The target was a DUF6455 domain-containing protein from Rhodobacterales.

Target sequence: MQDPEKLRKHAVLLDRMAEAVGVDMQQEILNGGRLTVGELGDAVLRCCECSDPGFCGSWLDAQKTGAMQTPSFCRNSEMMARLRVE

Starting binder sequence: DKDESERYKEKLEVLIAFLEYAREEIRELAEELIEAADEGEDDEDEDEFDELMERLIILLIFYGLAVKKVRKLIKKMIEEED

Structure prediction before any mutation:
Amino acid sequence: MQDPEKLRKHAVLLDRMAEAVGVDMQQEILNGGRLTVGELGDAVLRCCECSDPGFCGSWLDAQKTGAMQTPSFCRNSEMMARLRVE
Amino acid sequence: DKDESERYKEKLEVLIAFLEYAREEIRELAEELIEAADEGEDDEDEDEFDELMERLIILLIFYGLAVKKVRKLIKKMIEEED
Repeated sequence: MQDPEKLRKHAVLLDRMAEAVGVDMQQEILNGGRLTVGELGDAVLRCCECSDPGFCGSWLDAQKTGAMQTPSFCRNSEMMARLRVE
Repeated sequence: DKDESERYKEKLEVLIAFLEYAREEIRELAEELIEAADEGEDDEDEDEFDELMERLIILLIFYGLAVKKVRKLIKKMIEEED
């Protein structure tokens, strides 16, 4: 089991990443299967495997008007791309 | 602005609905954890328990993040009315 503090850190990073690329994860969960609670958990665990969370935070701090896609290092890039599609 | 007020209201409704949904999922996970603890004494049941506990912890974190978003949104709605 992952450390709860690490889980919290990466849940916050994941939440910030979704906002940066224009994905409303709460809405996607409520809208019947585009994102499940299980997939949300998996996404956090994938984020915990990121090799450079410090750079992730710096990248997010630099986003002012939103981004068209996640940076290439993001382990959740496929999920975010899928959720950005109408 | 009328457009912004409507956007804030829509965001608030989504967050409240998410909190209600997440609360029910948290309750269901807790029940599954209790059942897993009662049924299992071997290593495979211990792995299942750990997986369920991880899911619960993550969901609790997102519940708290959603509460924080609601608080921030209410503050913005109050400032807009002034």

All structures and binding outcomes described here came from computation, not from experiment.

In the first step, the binder carrying I58V and I61V was predicted to match the parent sequence (the best design so far) in binding. On the binder's second helix, V58 kept target V44 but lost L7, G41 and L45, while V61 kept target R8 and A11 but lost L7. Binder E54 gained contact with L7, which may have offset the shorter side chains. Neither mutation was kept.

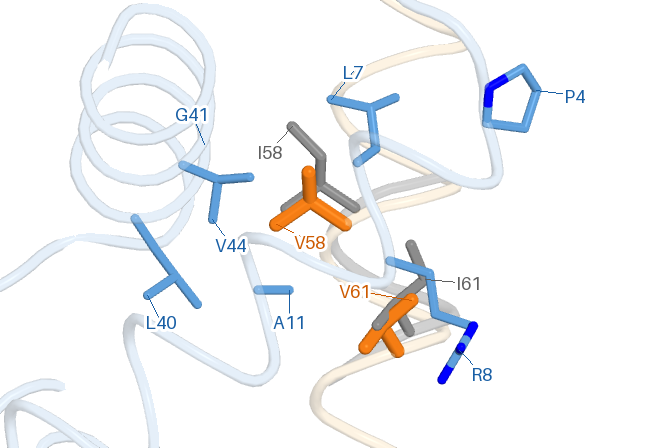
I58V and I61V near target L7, R8, A11 and V44, with old side chains gray, new ones orange and target residues blue. In every panel, a dashed line is a polar contact in that particular model; the text goes by what most predictions agree on, which may be fewer bonds.

Under A17E and L65Y, predicted binding was impaired. E17, on the first helix, still lay against target L30, placing a charge beside a hydrophobic side chain. Y65, on the second, kept target V12 but lost D15. Either change could have been responsible.

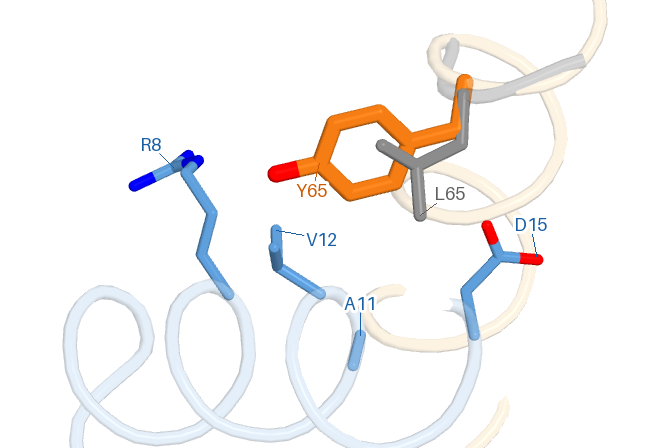
L65Y with target R8, A11, V12 and D15.

E25V, I58A and L65F together produced much looser predicted binding. Binder position 25 only grazed target V37 with either side chain. A58 lost target L7 and L45 and scarcely reached G41 and V44, probably leaving a hydrophobic patch underfilled. F65 added target A11 to its contacts, but binder Y21 lost V37 and F62 lost V44, suggesting that the packing had shifted.

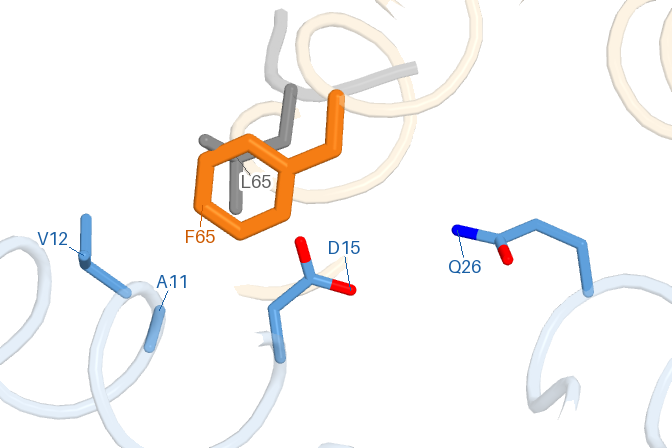
L65F with target A11, V12, D15 and Q26.

Given D50N, I61T and M77I, predicted binding rose, and this variant became the parent sequence. Neutral N50 packed against target M1, which the aspartate had hardly reached. T61 kept target R8 and A11 and lost L7, while I77 had no stable target contact. Valine at 61 had made the same contacts without a gain, so the threonine hydroxyl or the closer fit at 50 may have helped, although neither was tested alone.

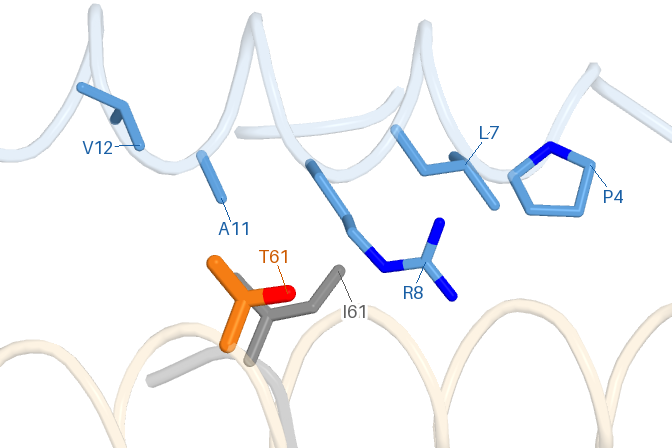
I61T with target P4, L7, R8, A11 and V12.

The binder carrying A17G and D82Q was predicted to outperform the parent sequence and replaced it. Glycine reduced the packing of position 17 on target L30 to a marginal touch, and the C-terminal residue 82 stayed clear of the target. Removing the methyl group may have let the first helix settle more favorably, but these contacts did not explain the gain.

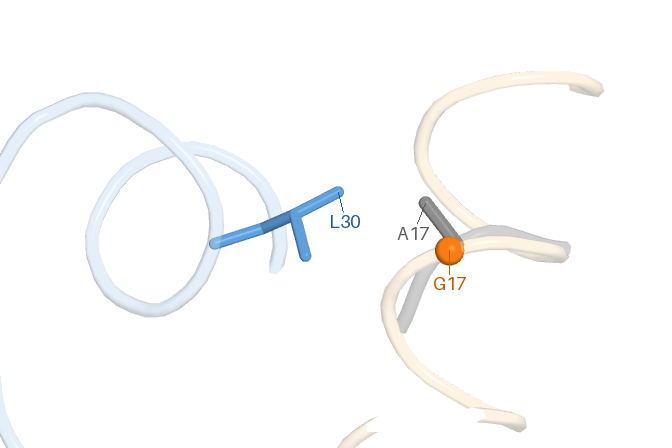
A17G beside target L30.

Under F18D, E54V and L59S, modelled binding was severely impaired. D18 kept target Q26 and formed a hydrogen bond to Q27, but lost I29. V54 lost target Q2, including a hydrogen bond to its backbone, and S59 no longer reached V37. Binder R55 also lost its hydrogen bond to the backbone of target G38. One new polar contact apparently could not repay these scattered losses.

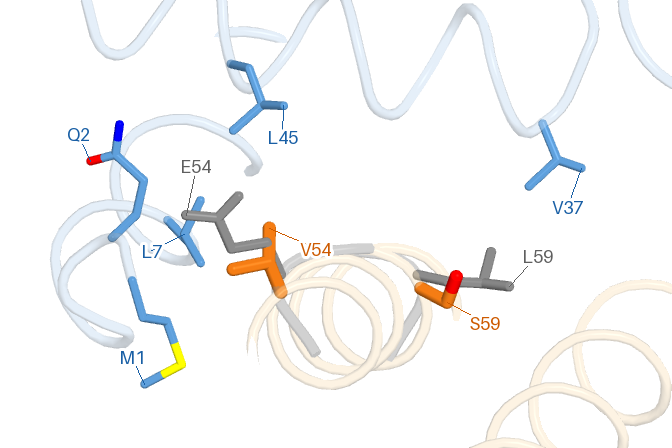
E54V and L59S with target M1, Q2, L7, V37 and L45.

Y21V, D45I and L65I produced roughly equivalent predicted binding, and the parent sequence stood. V21 only brushed target I29 and V37, which the tyrosine had packed against, though binder E25 moved onto V37. I65 preserved the leucine's contacts with target V12 and D15, as suits a side chain of similar size. Binder position 45 lay outside the interface.

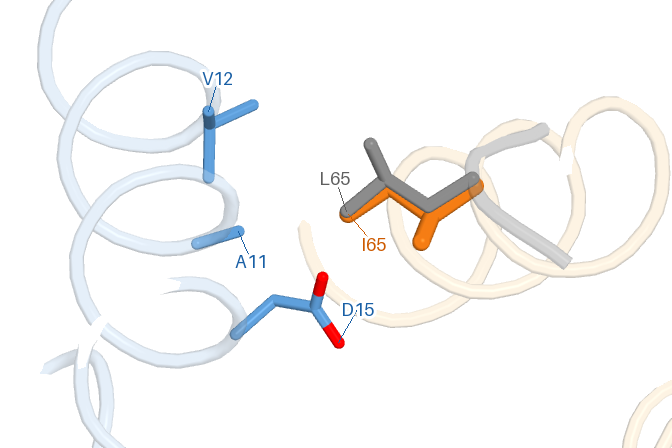
L65I with target A11, V12 and D15.

Given R23K and D45I, predicted binding stayed level. Neither binder position made lasting contact with the target before or after mutation, and neither change was kept.

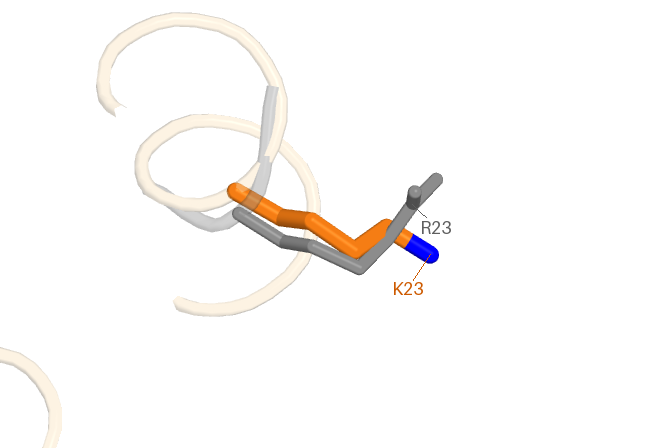
R23K, with no target residue close enough to be drawn.

The binder carrying F18L, E54R and F62W was predicted to underperform the parent sequence by a wide margin. L18 retained target Q26 and I29. R54 reversed the charge and lost both target M1 and the hydrogen bond to the Q2 backbone. W62 kept target L40 but left A11, D15, M25 and V44 for Q26 and I29, suggesting that the indole was too large for the phenylalanine's site.

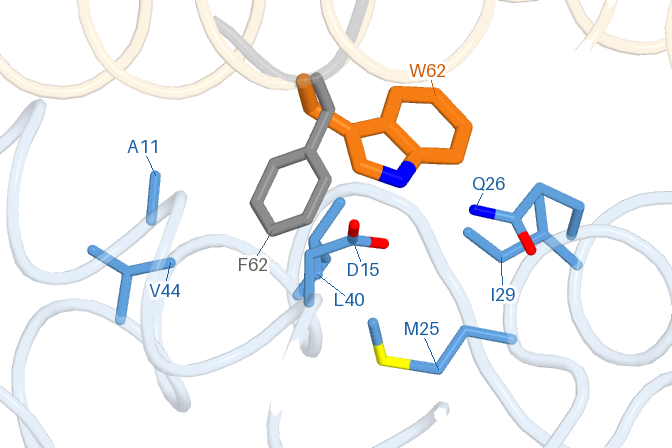
F62W with target A11, D15, M25, Q26, I29, L40 and V44.

Under G17A, I58N and K69R, predicted binding was greatly impaired. The complex could not be modelled with confidence, so the new contacts were unknown. Alanine at 17 had been compatible with the starting interface, and arginine retained the positive charge with which K69 paired with target D15. The likeliest cause was therefore the polar N58, in a position that had packed against target L7, G41, V44 and L45.

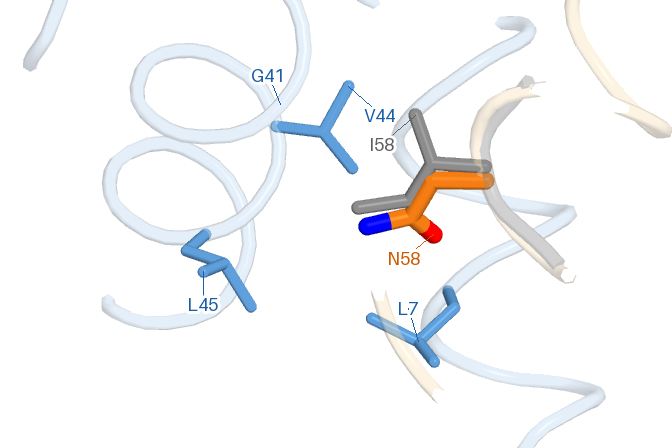
I58N, laid onto the pose of the parent sequence, with target L7, G41, V44 and L45.

E4A, E20P and L65I produced about the same predicted binding as the parent sequence, which was retained. I65 again contacted target V12 and D15. Binder positions 4 and 20 made no stable target contact, and the proline carried no evident cost despite its tendency to disrupt helices.

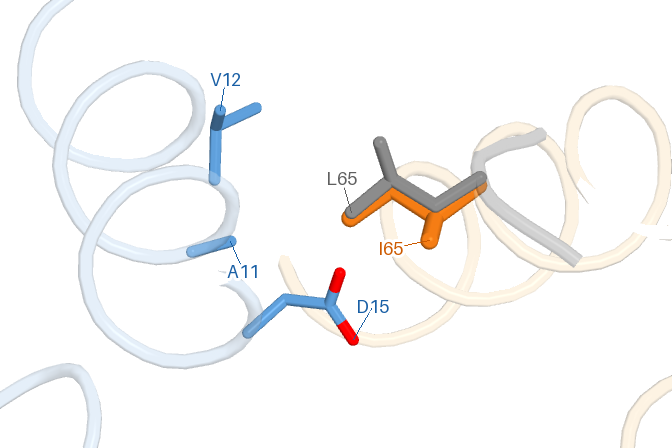
L65I beside target A11, V12 and D15.

Given D47R and F62A, predicted binding stayed about level, and neither was adopted. R47 lay away from the target. A62 gave up target A11, D15, M25 and V44 and barely reached L40, while binder K69 gained a hydrogen bond to target Q26. The contacts did not readily explain why so much lost packing cost so little.

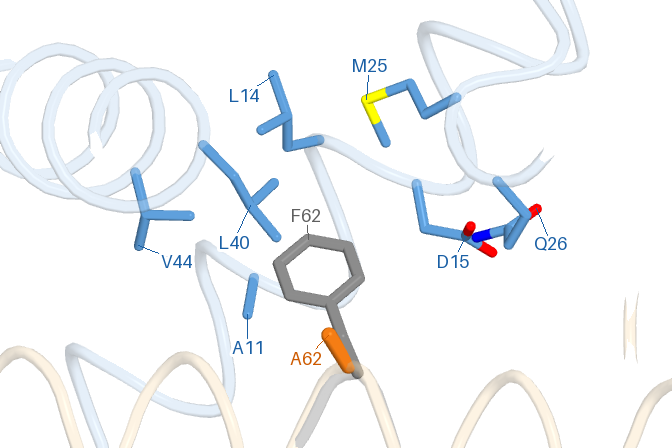
F62A with target A11, D15, M25, L40 and V44.

The binder carrying F18I and Y21F was predicted to bind less well than the parent sequence. I18 kept target Q26 and I29 and added L30, and F21 kept I29 and V37. However, binder L15 lost target Q26 and L59 lost V37. The branched isoleucine or the missing hydroxyl may have disturbed this neighboring packing.

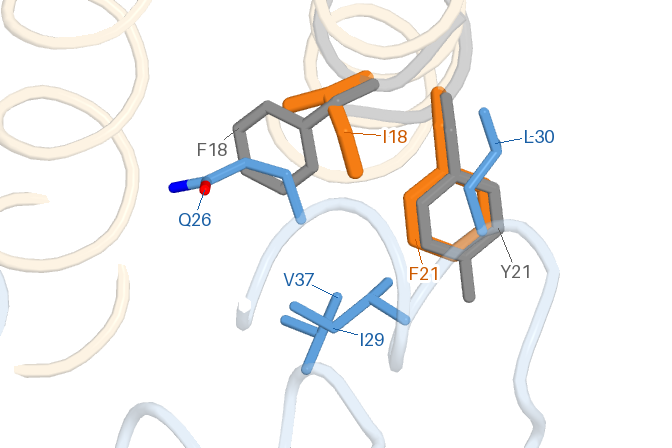
F18I and Y21F with target Q26, I29, L30 and V37.

Under E25Y, I58L and F62Y, modelled binding was strongly impaired. Y25 packed on target V37, and Y62 kept the phenylalanine's contacts while adding a hydrogen bond to the backbone of target A11. L58, however, gained target L40 at the expense of L7 and L45. Binder R55 lost both its hydrogen bond to target G38 and its salt bridge with D42. The altered shape at 58 or the extra bulk at 62 may have displaced the second helix.

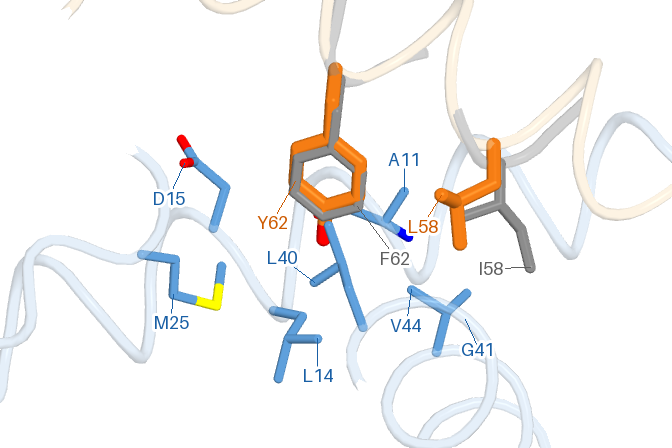
F62Y and I58L with target A11, M25, L40, G41 and V44.

A30K and K72R produced equivalent predicted binding and were not kept. Neither binder position engaged the target, so the added charge at 30 had no apparent partner.

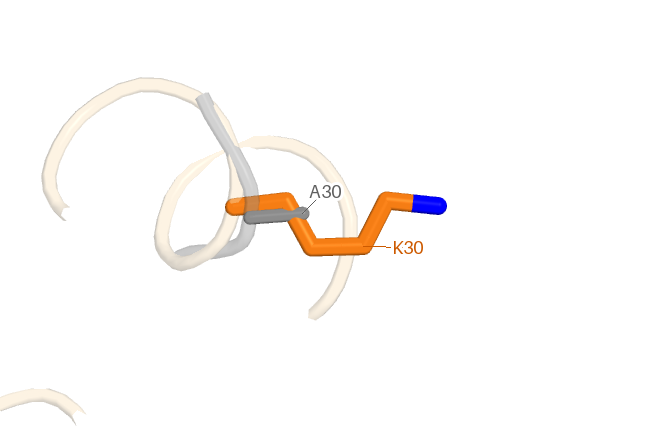
A30K, which had no target residue near enough to be drawn.

Given E39M and L65I, predicted binding stayed level, leaving the parent sequence unchanged. M39 was outside the interface, and I65 once more packed on target V12 and D15. Binder F62 lost target D15 and K69 gained a hydrogen bond to Q26, with no evident net effect.

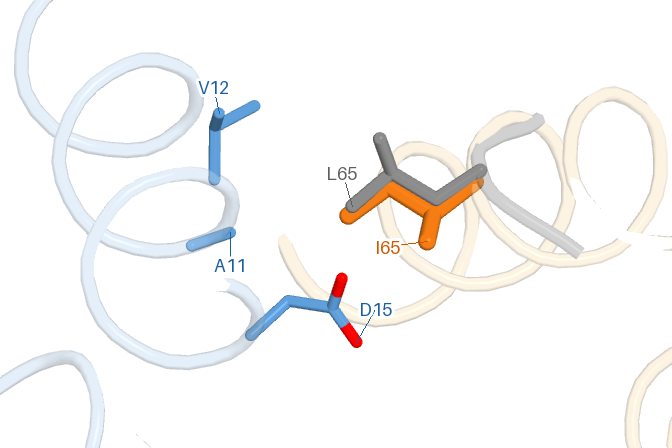
L65I and the nearby target residues A11, V12 and D15.

The best design overall carried A17G, D50N, I61T, M77I and D82Q. It had a confidently modelled interface and was predicted to bind far better than the starting binder.

Final binder sequence: DKDESERYKEKLEVLIGFLEYAREEIRELAEELIEAADEGEDDEDEDEFNELMERLIILLTFYGLAVKKVRKLIKKIIEEEQ

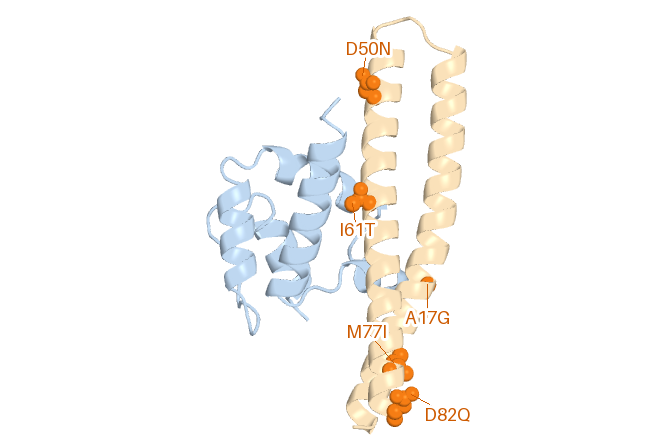
The final complex, with the target pale blue, the binder pale orange and side chains that differ from the start as orange spheres.

For this target, the predictions favored a largely hydrophobic face on two binder helices, supported by a few polar contacts. On the second helix, they favored a β-branched hydrophobic residue at 58 against target L7, G41, V44 and L45, with isoleucine covering the most and valine tolerated. They also favored leucine or isoleucine at 65 against target V12 and D15, and nothing larger than phenylalanine at 62. The best design paired binder E54 with the target Q2 backbone, R55 with G38 and D42, and K69 with D15, and placed N50 on M1, L59 on V37 and T61 on R8 and A11. On the first helix, the predictions favored F18 against target Q26 and I29 and glycine at 17 beside L30, while position 21 tolerated valine in place of tyrosine.

Predicted binding was weaker in variants that replaced F18 or E54, or that carried glutamate at 17, serine at 59, alanine, asparagine or leucine at 58, tryptophan or tyrosine at 62, or an aromatic residue at 65. Because every step combined mutations, these choices to avoid remain inferences rather than isolated effects.